# A nanobody interface with a sugar-transport IIB subunit

A helical methionine, touched by all three CDRs of the starting nanobody, marked the binding site on the lactose/cellobiose-specific IIB subunit of the Anaerococcus phosphotransferase system. All structures and binding outcomes described here were computed predictions, not measurements.

Target sequence: MKVIVACANGAGTSLMMMNKIKQAFKELDYKGKLDISHCSLSEGKSTGRNADVIFCAINFTKDFDALKSKGVEIIGMKNILSKDEAIEKIKEHNLLEK

Starting nanobody: QVQLQESGGGLVQPGGSLRLSCAASGFTLSEYYMSWVRQAPGEGREWVSYIDVDDGKPYYARSVKGRFTIARDNVKNTLYLLMDSLKSDDTAVYYCARIEPPRGGRYVSIHWGQGTQVTVSS

The predicted pose of the binder on its target:
Amino acid sequence: MKVIVACANGAGTSLMMMNKIKQAFKELDYKGKLDISHCSLSEGKSTGRNADVIFCAINFTKDFDALKSKGVEIIGMKNILSKDEAIEKIKEHNLLEK
Amino acid sequence: QVQLQESGGGLVQPGGSLRLSCAASGFTLSEYYMSWVRQAPGEGREWVSYIDVDDGKPYYARSVKGRFTIARDNVKNTLYLLMDSLKSDDTAVYYCARIEPPRGGRYVSIHWGQGTQVTVSS
Repeated sequence: MKVIVACANGAGTSLMMMNKIKQAFKELDYKGKLDISHCSLSEGKSTGRNADVIFCAINFTKDFDALKSKGVEIIGMKNILSKDEAIEKIKEHNLLEK
Repeated sequence: QVQLQESGGGLVQPGGSLRLSCAASGFTLSEYYMSWVRQAPGEGREWVSYIDVDDGKPYYARSVKGRFTIARDNVKNTLYLLMDSLKSDDTAVYYCARIEPPRGGRYVSIHWGQGTQVTVSS
């Protein structure tokens, strides 16, 4: 499963967000291959058609509407640094089945 | 109330070492994501390092990995950046940054320190 983590913040927050999501998949004992990377919102929009899933802050989910129409799953998080919320979103979107 | 005070900068020769300190007050440092960020003259801010809140694992920018070490002292409420094998490209103002969790899906808020100058020159 190819996952992109797209964030517009500075100070390393996209990496922090990605690492929380990695921790969530590990805690849920995801058995598949996880190909996860982080990038800017701009990079996510231009390269995201190759992804199965894009995580972003919930306020930016509309930035990915074109990709959503092409079948990319767009997941918005209210607290991008919350492992517990990442776990909830992974379950809610059935990502362990991928 | 929230204060971040960096110190330990200075002039050093290439290959030298420095230890930066970031004394935090008004909050418990271990409860927040903390980063080191630097800004070279005429450039934007570049992320350097952070420590994960949950497992304490350090992360580094590719440009500093293997040369810099981030650490925290929860008793002194202080974040450190140990810089070894310094190069001229490391010349910058170094900032400590506290990352506030977002509310309602917004950007995280960042509280910046005052900065400490590091100059690597022969």

Numbering ran sequentially along each chain, without an antibody scheme. The methionine, target M16, met binder Y33, Y50 and I99. Along the same helix, CDR2 made polar contacts with target N19, K20 and Q23. The framework lay against target A11, G12 and L15, while CDR3 reached target A8, N59, F60 and K78 to I80. Each design was built on, and compared with, the best one so far, called the working design.

## CDR1 and the CDR3 loop

Summed up in a word, the prediction for Y33F, P102R and Y107E was "better". In CDR1, F33 packed against target K20 where the tyrosine had hydrogen-bonded to it. In CDR3, R102 gave up the proline's packing on target N79 and I80, while E107 added hydrogen bonds to target N9 and the backbone of A8 and N9. A carboxylate suits a loop's backbone amides, which may have contributed. All three swaps entered the working design.

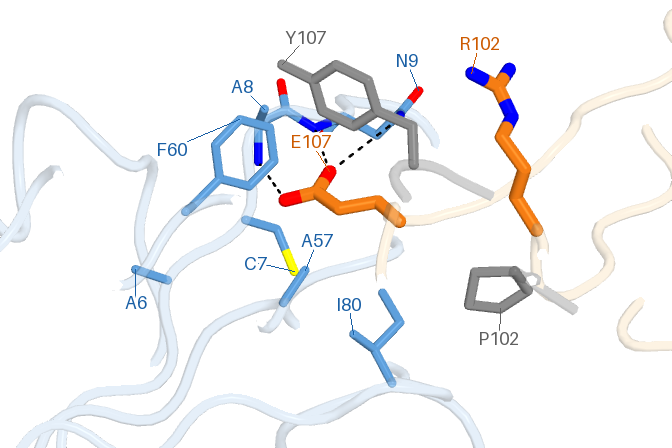
Y107E and P102R near target C7, A8, N9, F60 and I80, with old side chains gray, new ones orange and target residues blue. Dashes in these pictures mark polar contacts in a single prediction; a bond that most other predictions lack is treated as absent in the text.

With P101S, R102E and R106D, binding was expected to stay level. S101 and D106 formed hydrogen bonds to target N79 and N59, respectively, but CDR2 lost its bonds to target Q23 and binder V108 left target L81. The gains and losses may have cancelled, and the swaps were not kept.

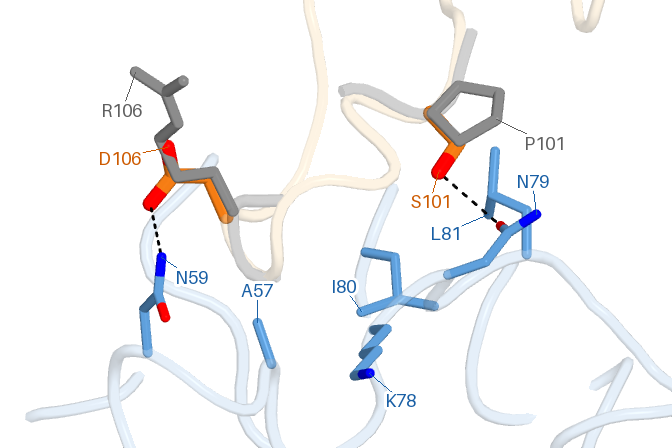
P101S and R106D beside target N59, K78, N79 and L81.

## The target helix and its neighbouring loop

Together, S35D, Y50A and D52N were predicted to be a strongly affinity-reducing change. The nanobody could not be placed reliably, so only the old contacts offered clues: Y50 had covered target L15 and M16 and hydrogen-bonded to N19, and D52 had formed a salt bridge with target K20. Removing both ring and charge was plausibly costly, although D35 could also have contributed.

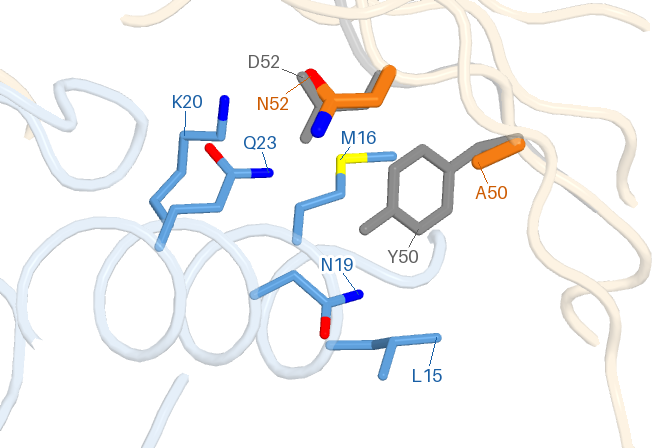
Y50A and D52N laid onto the earlier design's pose, with target L15, M16, N19, K20 and Q23.

Under Y50G, V108L and I110L, modelled binding was far worse, and no dependable arrangement emerged. Glycine removed the ring that had lain on the target helix, while the leucines reshaped two CDR3 side chains, including one that had fitted against target N9, T13, I80 and L81.

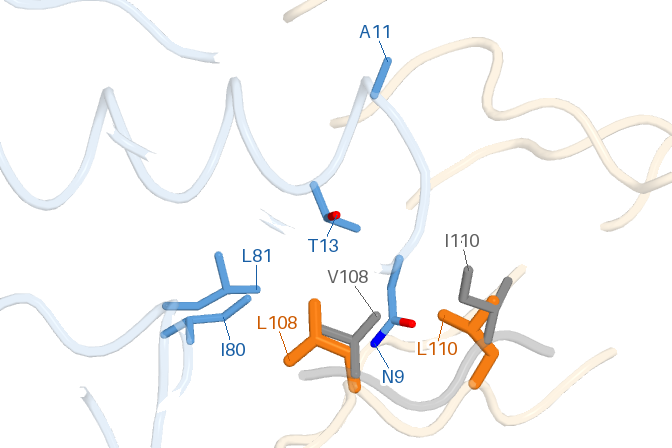
V108L and I110L among target N9, A11, T13, I80 and L81.

For Y50S, E107Q and I110L, the one-word prediction was "worse". S50 still touched target M16 but reached neither L15 nor N19. Neutral Q107 lost the glutamate's hydrogen bonds to target A8 and N9. Either loss could have outweighed the closer packing of L110 on target A11.

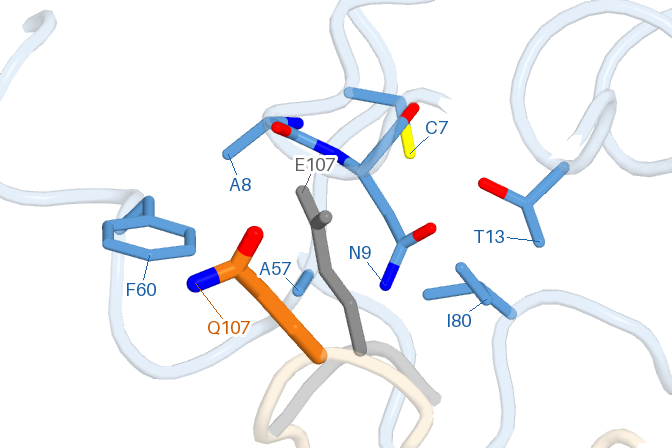
E107Q beside target C7, A8, N9 and F60.

Once I99V was introduced alone, binding was expected to match the working design. Both side chains at this CDR3 position rested on target M16, suggesting that isoleucine's extra carbon was dispensable. The working design retained I99.

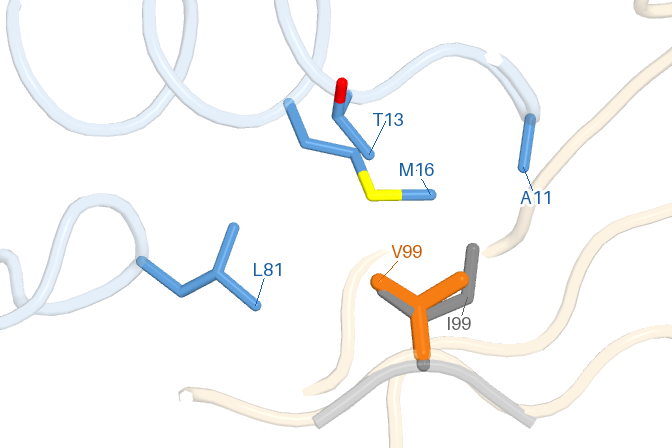
I99V near target A11, T13, M16 and L81.

The CDR2 swaps Y50G, D55G and Y59N were computed to reduce affinity. G50 made no lasting contact, and G55 lost the hydrogen bond to target Q23. The binder's new N59 touched target L15 and bonded to N19, both former partners of Y50, but apparently could not make up the difference.

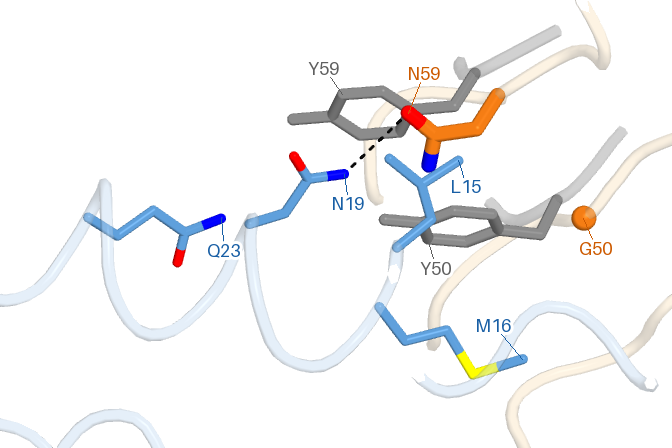
Binder Y59N and Y50G facing target L15, M16, N19 and Q23.

Under D52L alone, predicted binding was far worse, and the complex could not be modelled with confidence. The aspartate had paired with target K20 and hydrogen-bonded to Q23. Leucine is similar in size but can do neither, which suggested that this part of the helix needed a polar, probably acidic, partner.

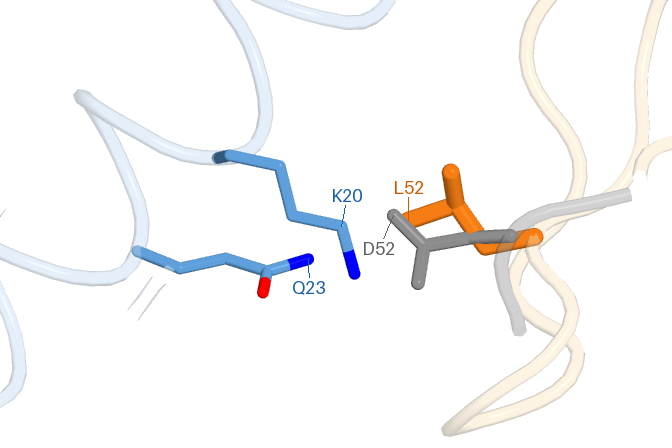
D52L beside target K20 and Q23.

## CDR3 and the rim of the interface

In a word, the forecast for P101A, R103N and V108P was "better". A101 lay against target L81 where proline had met N79, N103 stayed free of steady contact, and P108 packed on target I80 alone. Binder I99 also regained target T13. With several contacts lost, the gain had no obvious explanation, although moving a proline may have favored the bound shape of CDR3. All three swaps were carried forward.

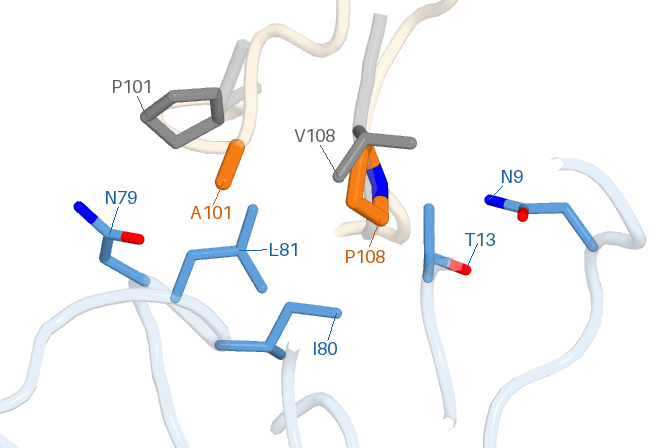
V108P and P101A with target N9, T13, N79, I80 and L81.

With V53P, binding was expected to increase over the working design. Neither residue made steady contact with the target; elsewhere, binder E107 gained packing on target N9 and binder D52 lost its bond to target Q23. Proline may have steadied CDR2 between D52 and D54, the partners of target K20. The swap was kept.

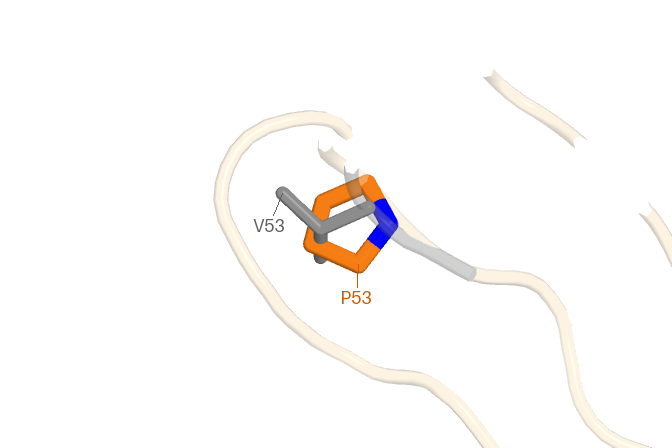
V53P, with no target residue close enough to be drawn.

R106Y was modelled as an affinity-reducing change. Tyrosine leaned on target N59 as arginine had. Binder G105 gained backbone hydrogen bonds, but binder I99 and I110 lost their packing on target T13 and N9, respectively. These mixed shifts did not clearly explain the decline.

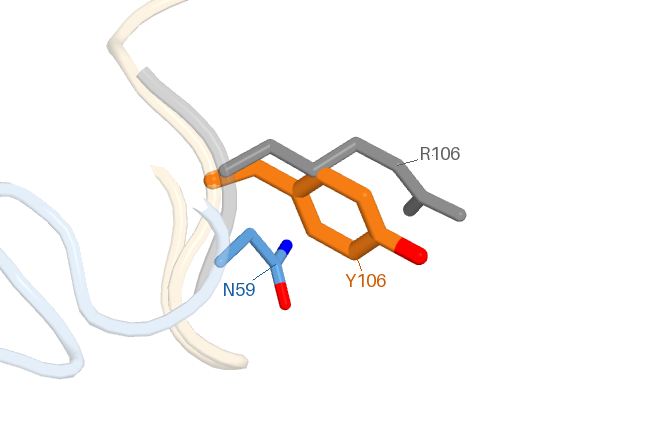
R106Y against target N59.

Under R102H, R106K and P108S, computed binding was far worse. H102 remained peripheral, K106 only grazed target N59, and S108 lost the proline's backbone bond to target N9 and firm contact with I80. Binder G105 and E107 also lost bonds to the target backbone, consistent with a general loosening of CDR3.

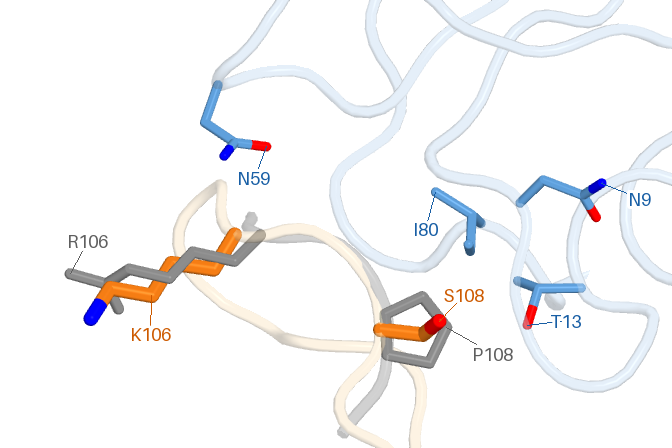
P108S and R106K near target N9, T13, N59 and I80.

## The aromatic contacts and the CDR3 backbone

The prediction for the reversion F33Y came down to one word, "worse". Tyrosine kept target M16 and L81 but again replaced packing on K20 with a hydrogen bond. This isolated swap suggested that a plain ring against the lysine's aliphatic stem was worth more than a hydroxyl, which must shed water to enter an interface.

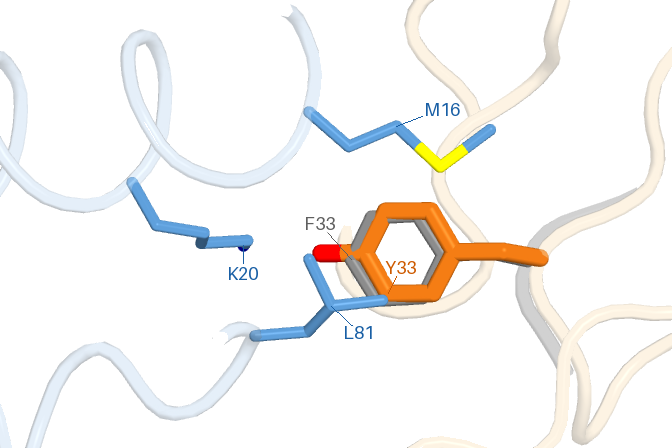
F33Y among target M16, K20 and L81.

Once Y50F, D52G and G105I were combined, binding was expected to fall sharply, and no reliable pose was found. The swaps removed the hydroxyl that had bonded to target N19 and a carboxylate paired with K20, and added bulk where the binder backbone had met target I58 and N59. Their effects could not be separated.

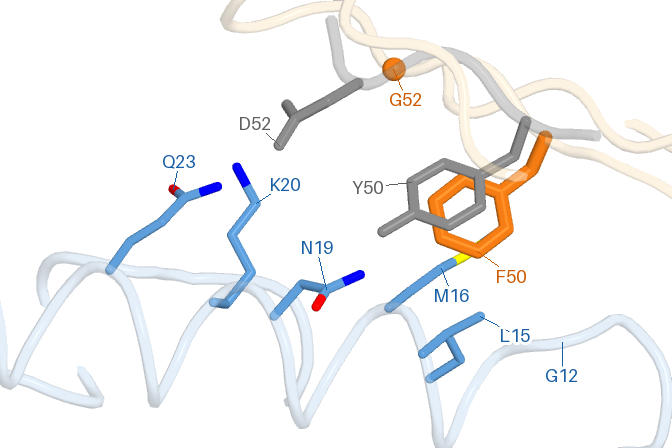
Y50F and D52G with target L15, M16, N19 and K20.

By itself, G105V was predicted to reduce affinity greatly. Glycine had made backbone-to-backbone hydrogen bonds with target I58 and N59. Valine retained only a bond to N59, and binder E107 slipped from target C7. A branched side chain probably hindered the close approach or backbone angles that glycine allowed.

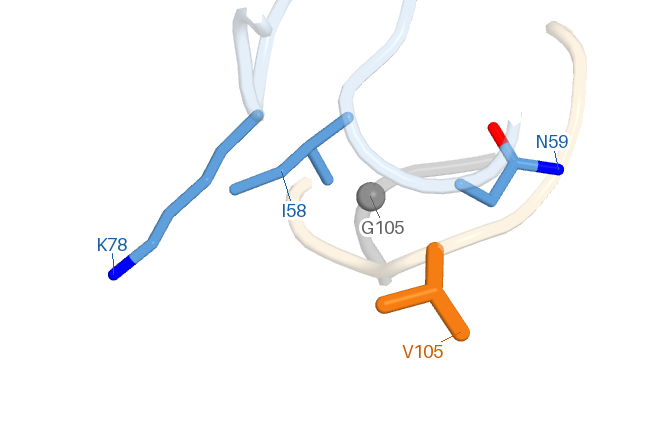
G105V beside target I58, N59 and K78.

Under F33L, S35N and I110L, modelled binding was much worse. L33 no longer reached target K20, N35 lost the serine's hydrogen bond to the backbone of target A11, and L110 merely brushed A11 where isoleucine had lain along N9 to A11. Binder V37 also left A11, suggesting that this loop of small residues demanded a close fit.

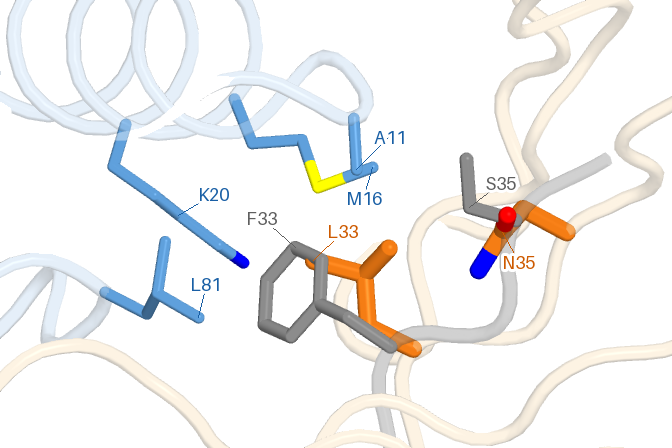
F33L and S35N near target A11, M16, K20 and L81.

## Contacts around target M16 and K78

For L29V, I99V and R106S, the prediction in a word was "neutral". V29 stayed outside the interface, and V99 preserved packing on target T13 and M16. S106 loosened its contact with target N59, perhaps offset by new hydrogen bonds from binder N103 and G105. The working design was unchanged.

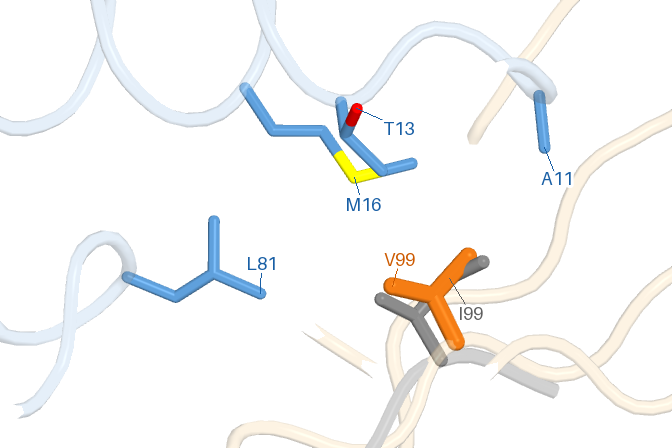
I99V with target A11, T13, M16 and L81.

With I99V, E100A and G104D, binding was expected to increase. V99 kept the same partners and A100, like the glutamate, had no steady contact, but the backbones of D104 and G105 both bonded to that of target K78. Since I99V had been neutral in an earlier background, the benefit more likely came from this pairing or the relocated negative charge. All three swaps joined the working design.

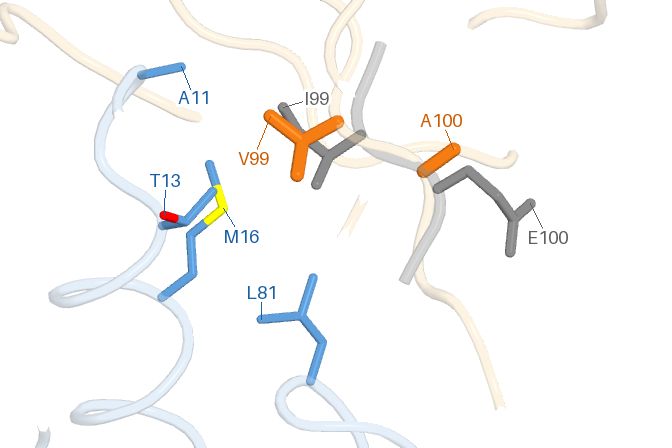
I99V and E100A near target A11, T13, M16 and L81.

F33H, D55L and G105K amounted to a large predicted loss of affinity, leaving no trustworthy pose. Histidine put a polar ring where phenylalanine had met target M16, K20 and L81, while D55 had only skimmed target Q23. Lysine replaced the glycine bonded to target I58, N59 and K78, a likely contributor given the result for G105V.

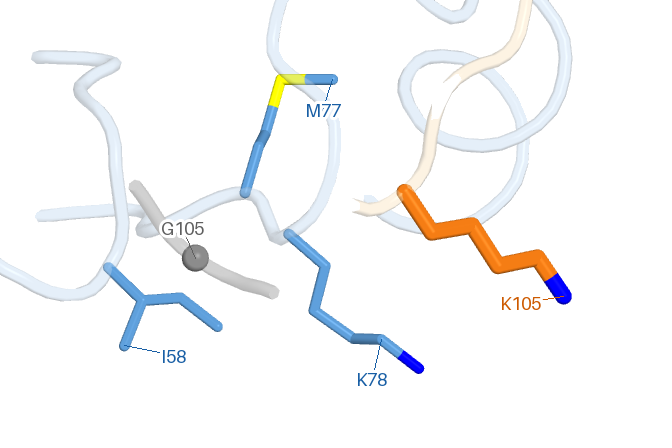
G105K laid onto the earlier design's pose, with target I58, M77 and K78.

## The interface as a whole

The best design carried Y33F, V53P, I99V, E100A, P101A, P102R, R103N, G104D, Y107E and V108P. It was predicted to bind far better than the starting nanobody, through a confidently modelled interface.

Final nanobody: QVQLQESGGGLVQPGGSLRLSCAASGFTLSEYFMSWVRQAPGEGREWVSYIDPDDGKPYYARSVKGRFTIARDNVKNTLYLLMDSLKSDDTAVYYCARVAARNDGREPSIHWGQGTQVTVSS

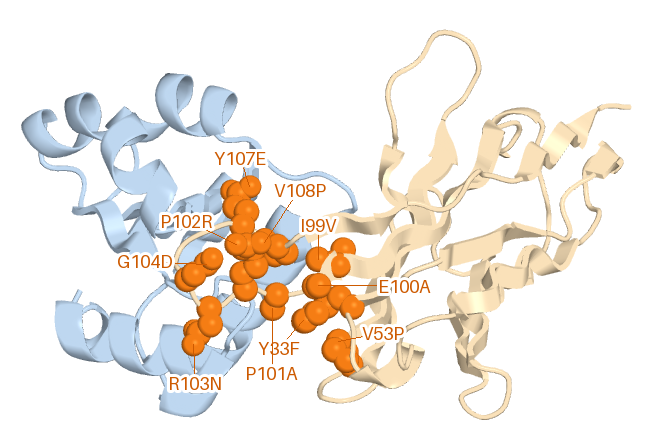
The whole final complex, with the target pale blue, the binder pale orange and side chains that differ from the start as orange spheres.

Along the target helix, the predictions favored aromatic packing bordered by acids: binder F33 against target M16, K20 and L81, binder Y50 across target L15, M16 and N19, and binder D52 and D54 paired with target K20. Isoleucine or valine served at binder position 99, and proline was preferred to valine at 53.

At the target's C7 to A11 segment, the favored designs offered hydrogen bonds from binder E107, S35 and the P108 backbone, with V37 and I110 packed alongside, although none of these was tested alone. Near target I58, N59 and K78, they relied on backbone pairing through binder G105, joined by D104.

The predictions argued most directly against a bulky residue at binder position 105, a hydrophobic replacement for D52, and tyrosine at 33 or 106. Every design that shrank Y50 also fared worse, though always in company with other swaps. Overall, they favored keeping the helix covered, its lysine paired, and CDR3 free to lie close against the target's backbone.